A phenylalanine on a helix of PrsL, from Streptomyces, marks this site, lying beside a strand whose backbone is open for pairing.

The target sequence: MRIADARHFATEYLARSQRGRRSPLPESASEAVHLVVSELITNSVKYGADPIELTLSLADDTVTVTVRDGDTTLPAPKPADPARVGQHGLEIVAALSQAVDVRREPSGKRITARIALD

The starting design, a 69-residue minibinder: MKRRTYTLSLFSKSIYEVKLTLFKDGSMIVSAYDKDGNLLASVEIDEDGNVSFDIFDEDDPIDYEVRPN

Predicted starting complex, target first:
């Protein structure tokens, strides 16, 4: 439910962003944005706390996706355990993004992914 | 009673950043901002499905699209 709402929100934003462009947004970039949104919102739904905020912006061929939630616990440190299933969401986000920033805030945490449109 | 799903579309030339806030009770807020961080519009949907609109930028129309599911 909330993940689907977030994906539809991203779809509408990308469609709006196409209006002023001389060329379409690359399909690979649109797919990356949808995947990043899905993974970050899933993380907040499963491991975070309400409210969950999704912020989207587009500038200079970069889409910035930011998800905030009310849980100040940052994602687990890197020592990846290949035997653990279902802990690959941030790895997926990192693979699709030029940059990923994870930051504690007074009331929760913020994860920001910057996705190149090229 | 029919259950309705709404799709909301915000369109304005000034919109730079959009925010979706999701609450556990199923309510949500959609907010739109310009590049200077000024709030241009917000749409609130409460847990009962009641929709409230505030529009703050008179020079840029913001489209609303309401679709029953």
């Amino acid at each position: 439910m909330r993940i689907a709402d977030a994906r539809h929100f991203a779809t509408e934003y990308l469609a709006r962003s196409q209006r002023g462009r001389r060329s379409p947004l690359p399909e690979s970039a649109s797919e990356a944005v949808h995947l990043v949104v899905s993974e970050l919102i899933t993380n907040s739904v499963k491991y975070g706390a309400d409210p969950i905020e999704l912020t989207l912006s587009l500038a200079d061929d970069t889409v910035t996706v930011t998800v905030r939630d009310g849980d100040t616990t940052l994602p687990a440190p890197k020592p990846a355990d290949p035997a653990r299933v279902g802990q690959h969401g941030l790895e997926i986000v990192a693979a699709l993004s030029q940059a990923v920033d994870v930051r504690r805030e007074p009331s929760g945490k913020r994860i920001t992914a910057r996705i190149a449109l090229d | 009673m029919k259950r309705r799903t709404y799709t909301l579309s915000l369109f304005s030339k000034s919109i730079y950043e959009v925010k979706l806030t999701l609450f556990k009770d199923g309510s949500m807020i959609v907010s739109a901002y310009d590049k200077d961080g000024n709030l241009l519009a917000s749409v609130e949907i409460d847990e009962d499905g009641n929709v409230s609109f505030d529009i703050f930028d008179e020079d840029d129309p913001i489209d609303y699209e309401v679709r029953p599911n």

The binder's second strand pairs with target I52, L54 and L56, while binder V18, L20 and V30 rest on that phenylalanine, F9. All structures and binding effects here are model predictions, not experimental findings. Mutations always refer to the binder.

## Step 1: charges

The K13->R, E17->H, K19->E variant is likely to bind far less avidly than the current lead, the starting design. No reliable pose emerges. Binder K19 lay against target E53, so a glutamate there may be repelled.

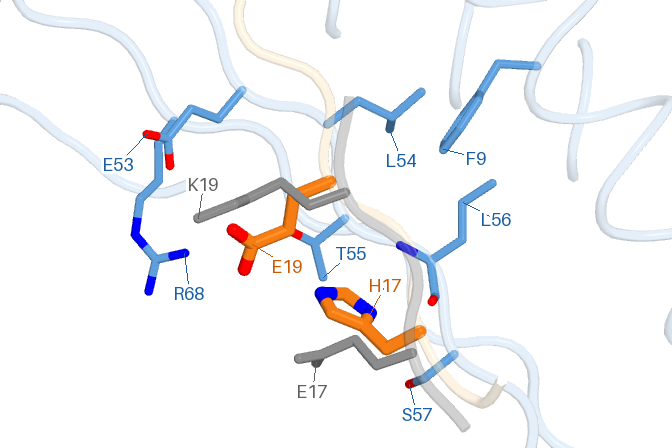
E17->H and K19->E overlaid on the earlier pose near target E53, T55 and S57, with old side chains gray, new ones orange and target residues blue. The close-ups each come from a single predicted structure, whose polar contacts are dashed; the discussion ignores those that don't recur across predictions.

## Step 2: the pairing strand

With E17->L, V18->L and L22->R, binding is probably much worse. The model cannot place the complex with confidence. Leucine may crowd the space V18 filled against target F9, Y13 and L56, and arginine would put positive charge beside target R2.

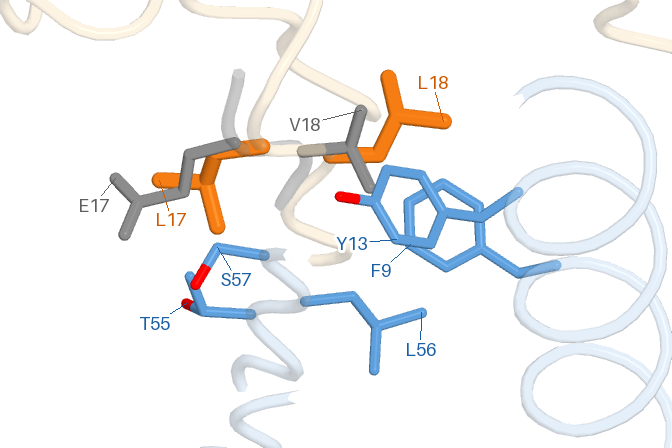
V18->L and E17->L overlaid on the earlier pose near target F9, Y13 and L56.

## Step 3: tyrosine at 22

On this prediction, E17->L, L22->Y and M28->Q make binding weaker. L17 keeps the contacts with target T55 and S57, but Y22 leaves target R2 for M1, and binder L20 loses target A6. The ring may unsettle neighbouring packing.

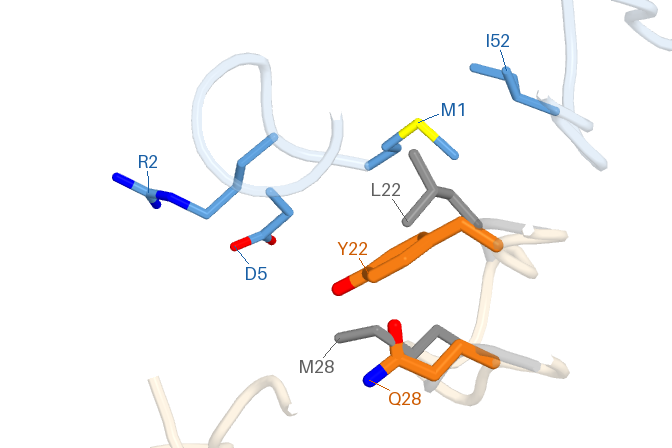
L22->Y and M28->Q with target M1, R2, D5 and I52.

## Step 4: positions 10, 15 and 22

After L10->M, I15->A and L22->Y, modelled binding moves downward. Y22 now hydrogen-bonds to target D5, yet binder L20 again loses A6. Trimming I15 also removes its packing on target R16, so the cost may be shared.

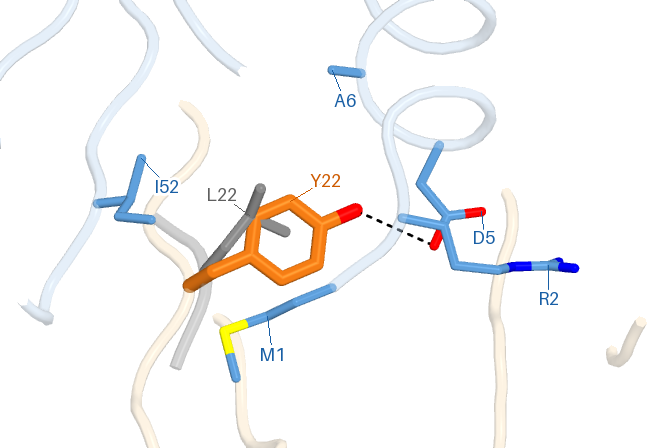
L22->Y with target M1, R2, D5 and A6.

## Step 5: both ends of the strand

S12->E, Y16->V and L22->I leave the predicted hold far looser, with no dependable pose. Y16 lay on target S57 and A59, and L22 on R2. Both become beta-branched, which might fit poorly, though the causes cannot be separated.

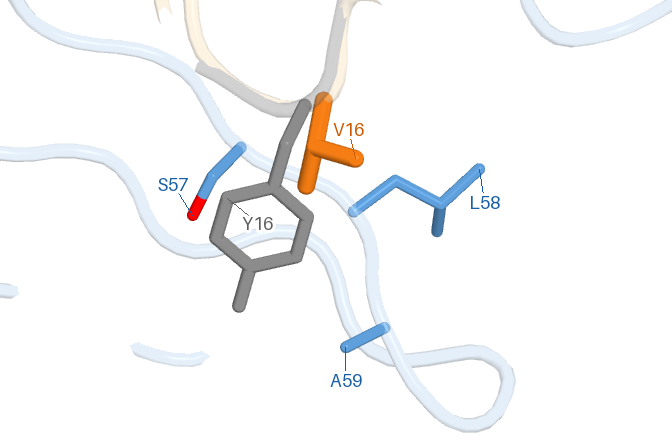
Y16->V with target S57, L58 and A59.

## Step 6: mid-strand

The V18->I, K19->I, L20->Q variant shows much poorer predicted binding. Its placement is uncertain. Glutamine puts a polar amide where leucine covered target A6 and F9, a plausible penalty, and isoleucine adds bulk at 18.

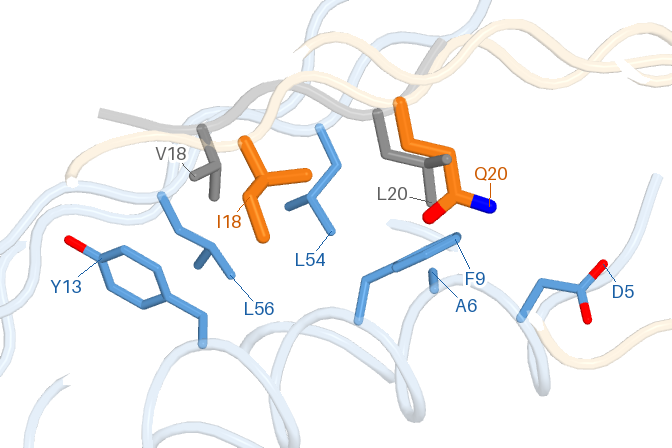
L20->Q and V18->I with target A6, F9 and Y13.

## Step 7: positions 14, 16 and 17

The S14->N, Y16->A, E17->K variant is likely to bind about as well as the current lead. A16 loses target S57 and A59 but keeps the backbone hydrogen bond to Y13, and K17 still lies on T55 and S57. Neither the ring at 16 nor the acid at 17 seems essential.

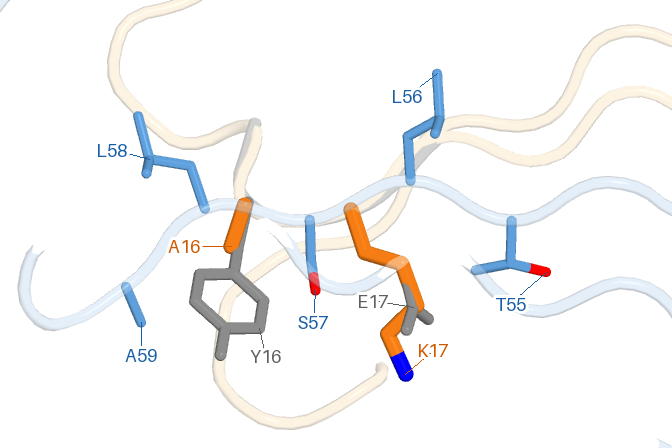
Y16->A and E17->K with target T55, S57 and A59.

## Step 8: arginine at 21

With T5->V, T21->R, V43->A and E58->K, binding is probably about equal. R21 forms a salt bridge with target E53, while binder K19 comes close to target R68. That repulsion may offset the gain, or an exposed bridge may simply be worth little.

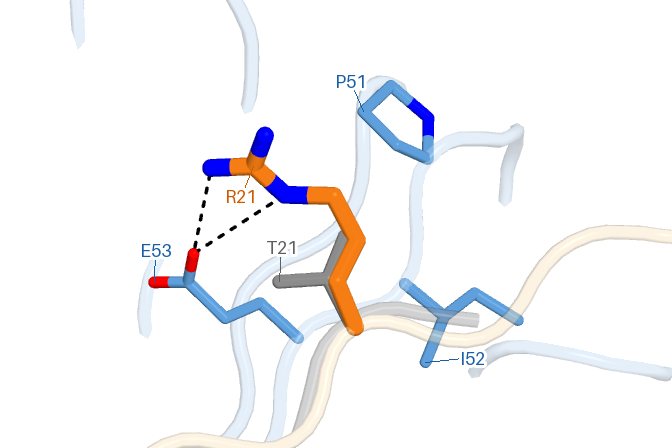
T21->R with target P51, I52 and E53.

## Step 9: peripheral contacts

On this prediction, F11->N, E17->T, T21->H and F23->M make binding far weaker. No convincing complex forms. The phenylalanines that lay on target R19 and P51 are both gone, but no single mutation can be blamed.

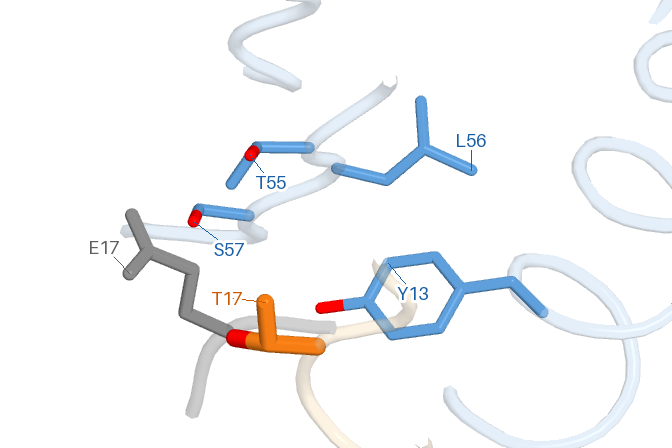
E17->T with target T55, L56 and S57.

## Step 10: tryptophan at 22

L10->A, L22->W, F23->S and K24->R send modelled binding downward. W22 reaches target M1 and I52 but leaves R2, and binder L20 loses A6, as with tyrosine. S23 trades target P51 for D50, while R24 preserves the lysine's contacts.

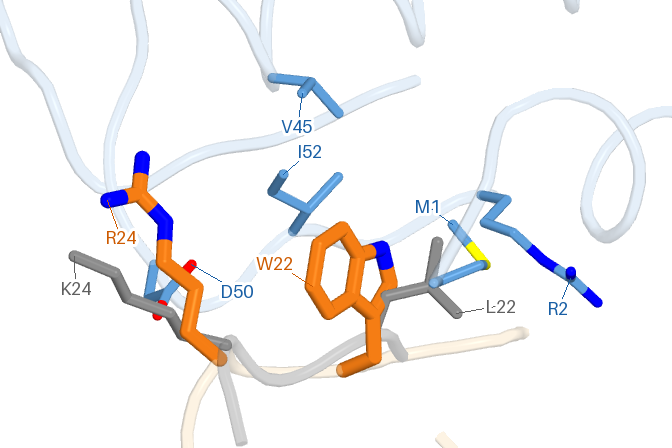
L22->W and K24->R with target M1, R2, D50 and I52.

## Step 11: positions 8, 18 and 19

L8->I, V18->A and K19->R leave the predicted hold tighter, and this variant becomes the current lead. R19 makes a salt bridge with target E53 and a hydrogen bond to T55, despite nearby R68. A18 still touches target F9 and Y13 and pairs with L56, while binder Y6 gains a backbone hydrogen bond to target D5. The smaller residue may let the binder settle closer, though the arginine could equally explain the gain.

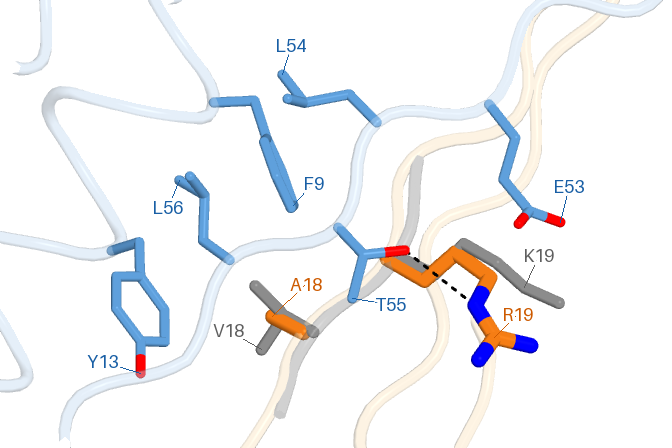
V18->A and K19->R with target F9, Y13, E53 and T55.

## Step 12: positions 6, 22 and 23

The Y6->F, L22->V, F23->I variant shows much poorer predicted binding than the current lead. The model finds no trustworthy arrangement. Y6 bonded through its backbone, which phenylalanine should preserve, so suspicion falls on the smaller, branched residues facing target R2 and P51.

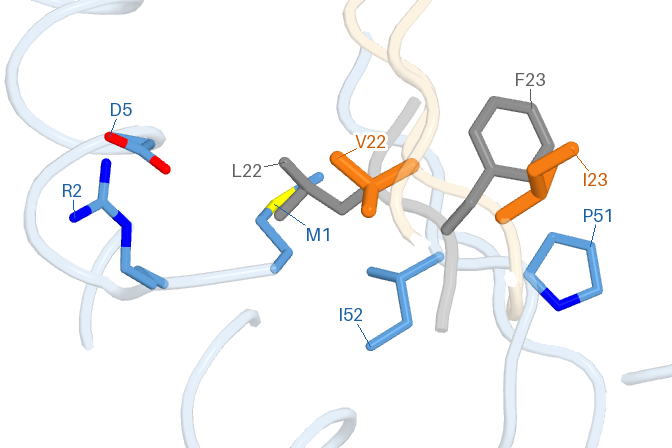
L22->V and F23->I with target R2, P51 and I52.

## Step 13: facing the helix

The S9->W, A18->L, R67->K, N69->S variant is likely to bind far less avidly. W9 spreads over target E12, Y13 and R16 but gives up serine's hydrogen bond to E12. L18 keeps alanine's contacts, while binder Y16 loses its backbone bond to Y13. The added bulk may wedge the binder away from the helix.

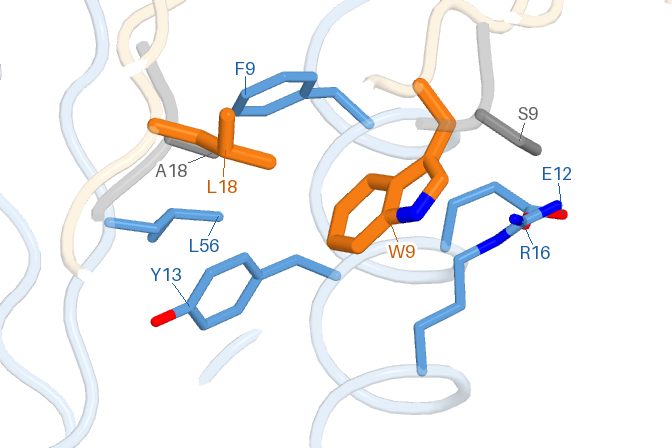
A18->L and S9->W with target F9, E12, Y13 and R16.

## Step 14: positions 16, 20 and 24

With Y16->F, L20->S and K24->M, binding is probably much worse. The pose is unresolved. As with glutamine earlier, a polar residue at 20 would leave target A6 and F9 without their hydrophobic partner.

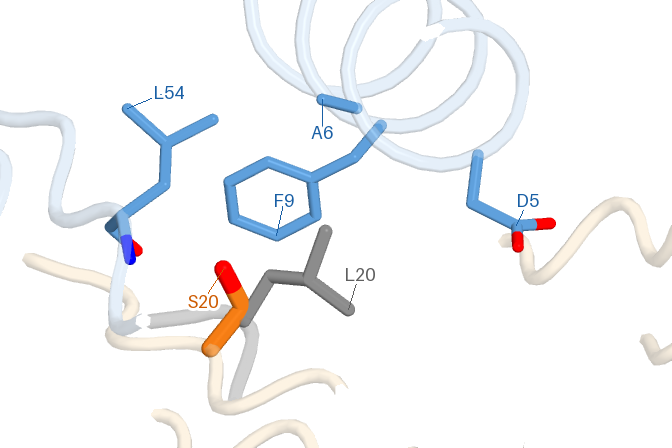
L20->S overlaid on the earlier pose near target A6, F9 and L54.

## Step 15: phenylalanine at 22

On this prediction, L22->F, I29->T, A32->G and N50->K make binding stronger, and all are carried forward. Only F22 touches the target, keeping R2 and adding packing on D5 and I52. Binder F23 gains a backbone hydrogen bond to R2, and binder R67 a salt bridge with target E12. Unlike tyrosine or tryptophan, this ring seems to fit without pulling L20 off A6.

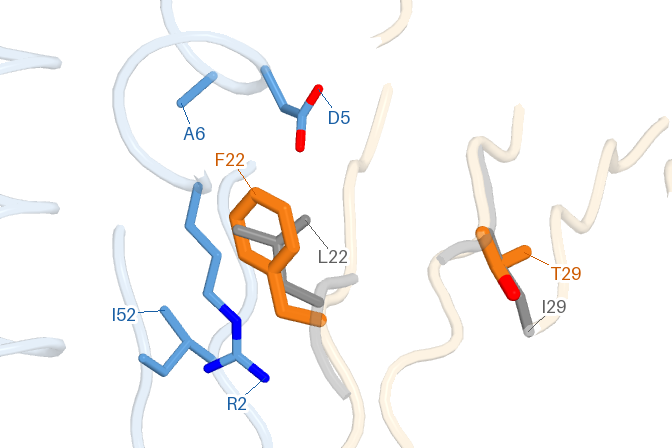
L22->F and I29->T with target R2, D5, A6 and I52.

## Step 16: the first strand

After K2->P, S9->A and F11->E, modelled binding moves upward, giving a new current lead. E11 replaces ring packing on target R16 with salt bridges to R16 and R19, a natural match for this basic patch. A9 exchanges a hydrogen bond to target E12 for packing on E12 and R16. P2 makes no lasting contact.

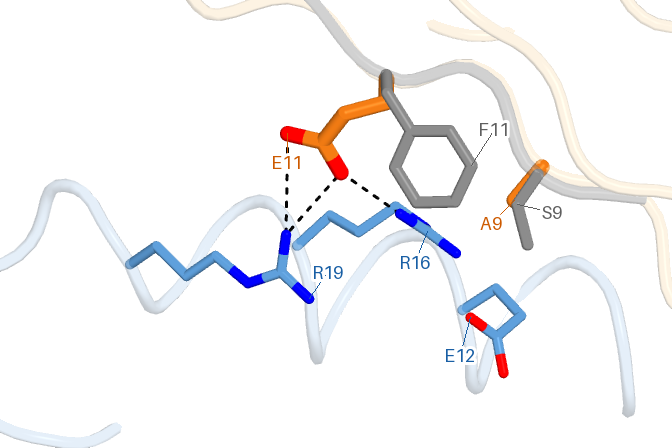
F11->E and S9->A with target E12, R16 and R19.

## Step 17: positions 11, 22 and 58

E11->Q, F22->L and E58->K leave the predicted hold looser. Neutral Q11 only grazes target R16 and R19, and L22 gives up packing on D5 and I52. Position 58 stays off the interface, so the acid, the ring or both probably mattered.

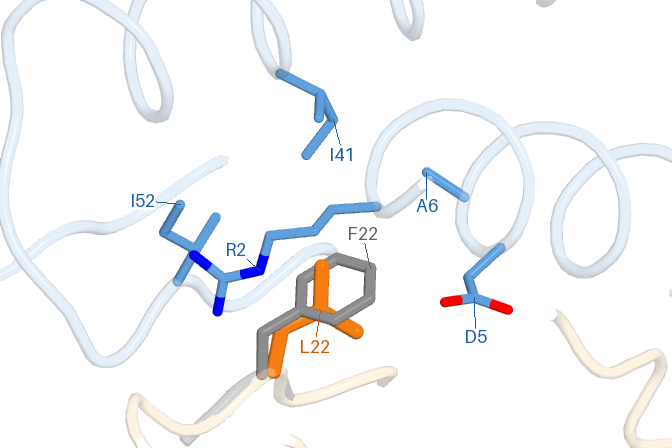
F22->L with target R2, D5 and I52.

## What the target asks for

The best design is that of step 16, which also carries the mutations of steps 11 and 15. It has a confidently modelled interface and is predicted to bind far better than the start.

Its sequence: MPRRTYTIALESKSIYEARLTFFKDGSMTVSGYDKDGNLLASVEIDEDGKVSFDIFDEDDPIDYEVRPN

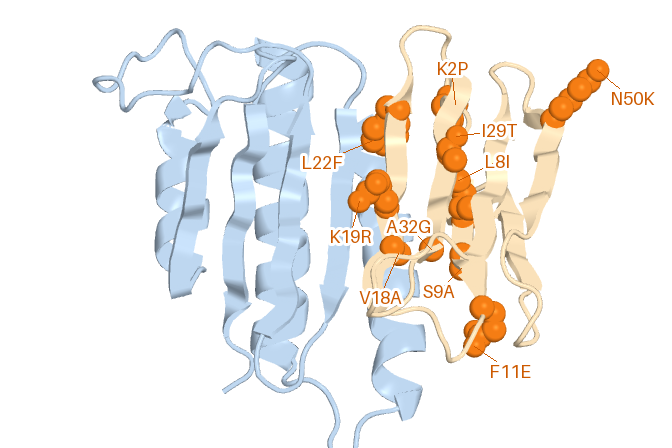
The final complex, with the target pale blue, the binder pale orange and side chains that differ from the start as orange spheres.

The predictions favor a binder strand paired with target I52, L54 and L56, with side chains sized to the adjacent helix. That means a small residue at 18 against target F9 and Y13, leucine at 20 over A6 and F9, and phenylalanine at 22 among R2, D5 and I52. Around this core they favor arginine at 19 for target E53 and T55, glutamate at 11 for R16 and R19, a small residue at 9, and keeping F23 on target P51.

Because mutations came in groups, the warnings are inferences. The predictions argue against bulk at 9 or 18, polar residues at 20, an acid at 19, and tyrosine, tryptophan, arginine or beta-branched residues at 22.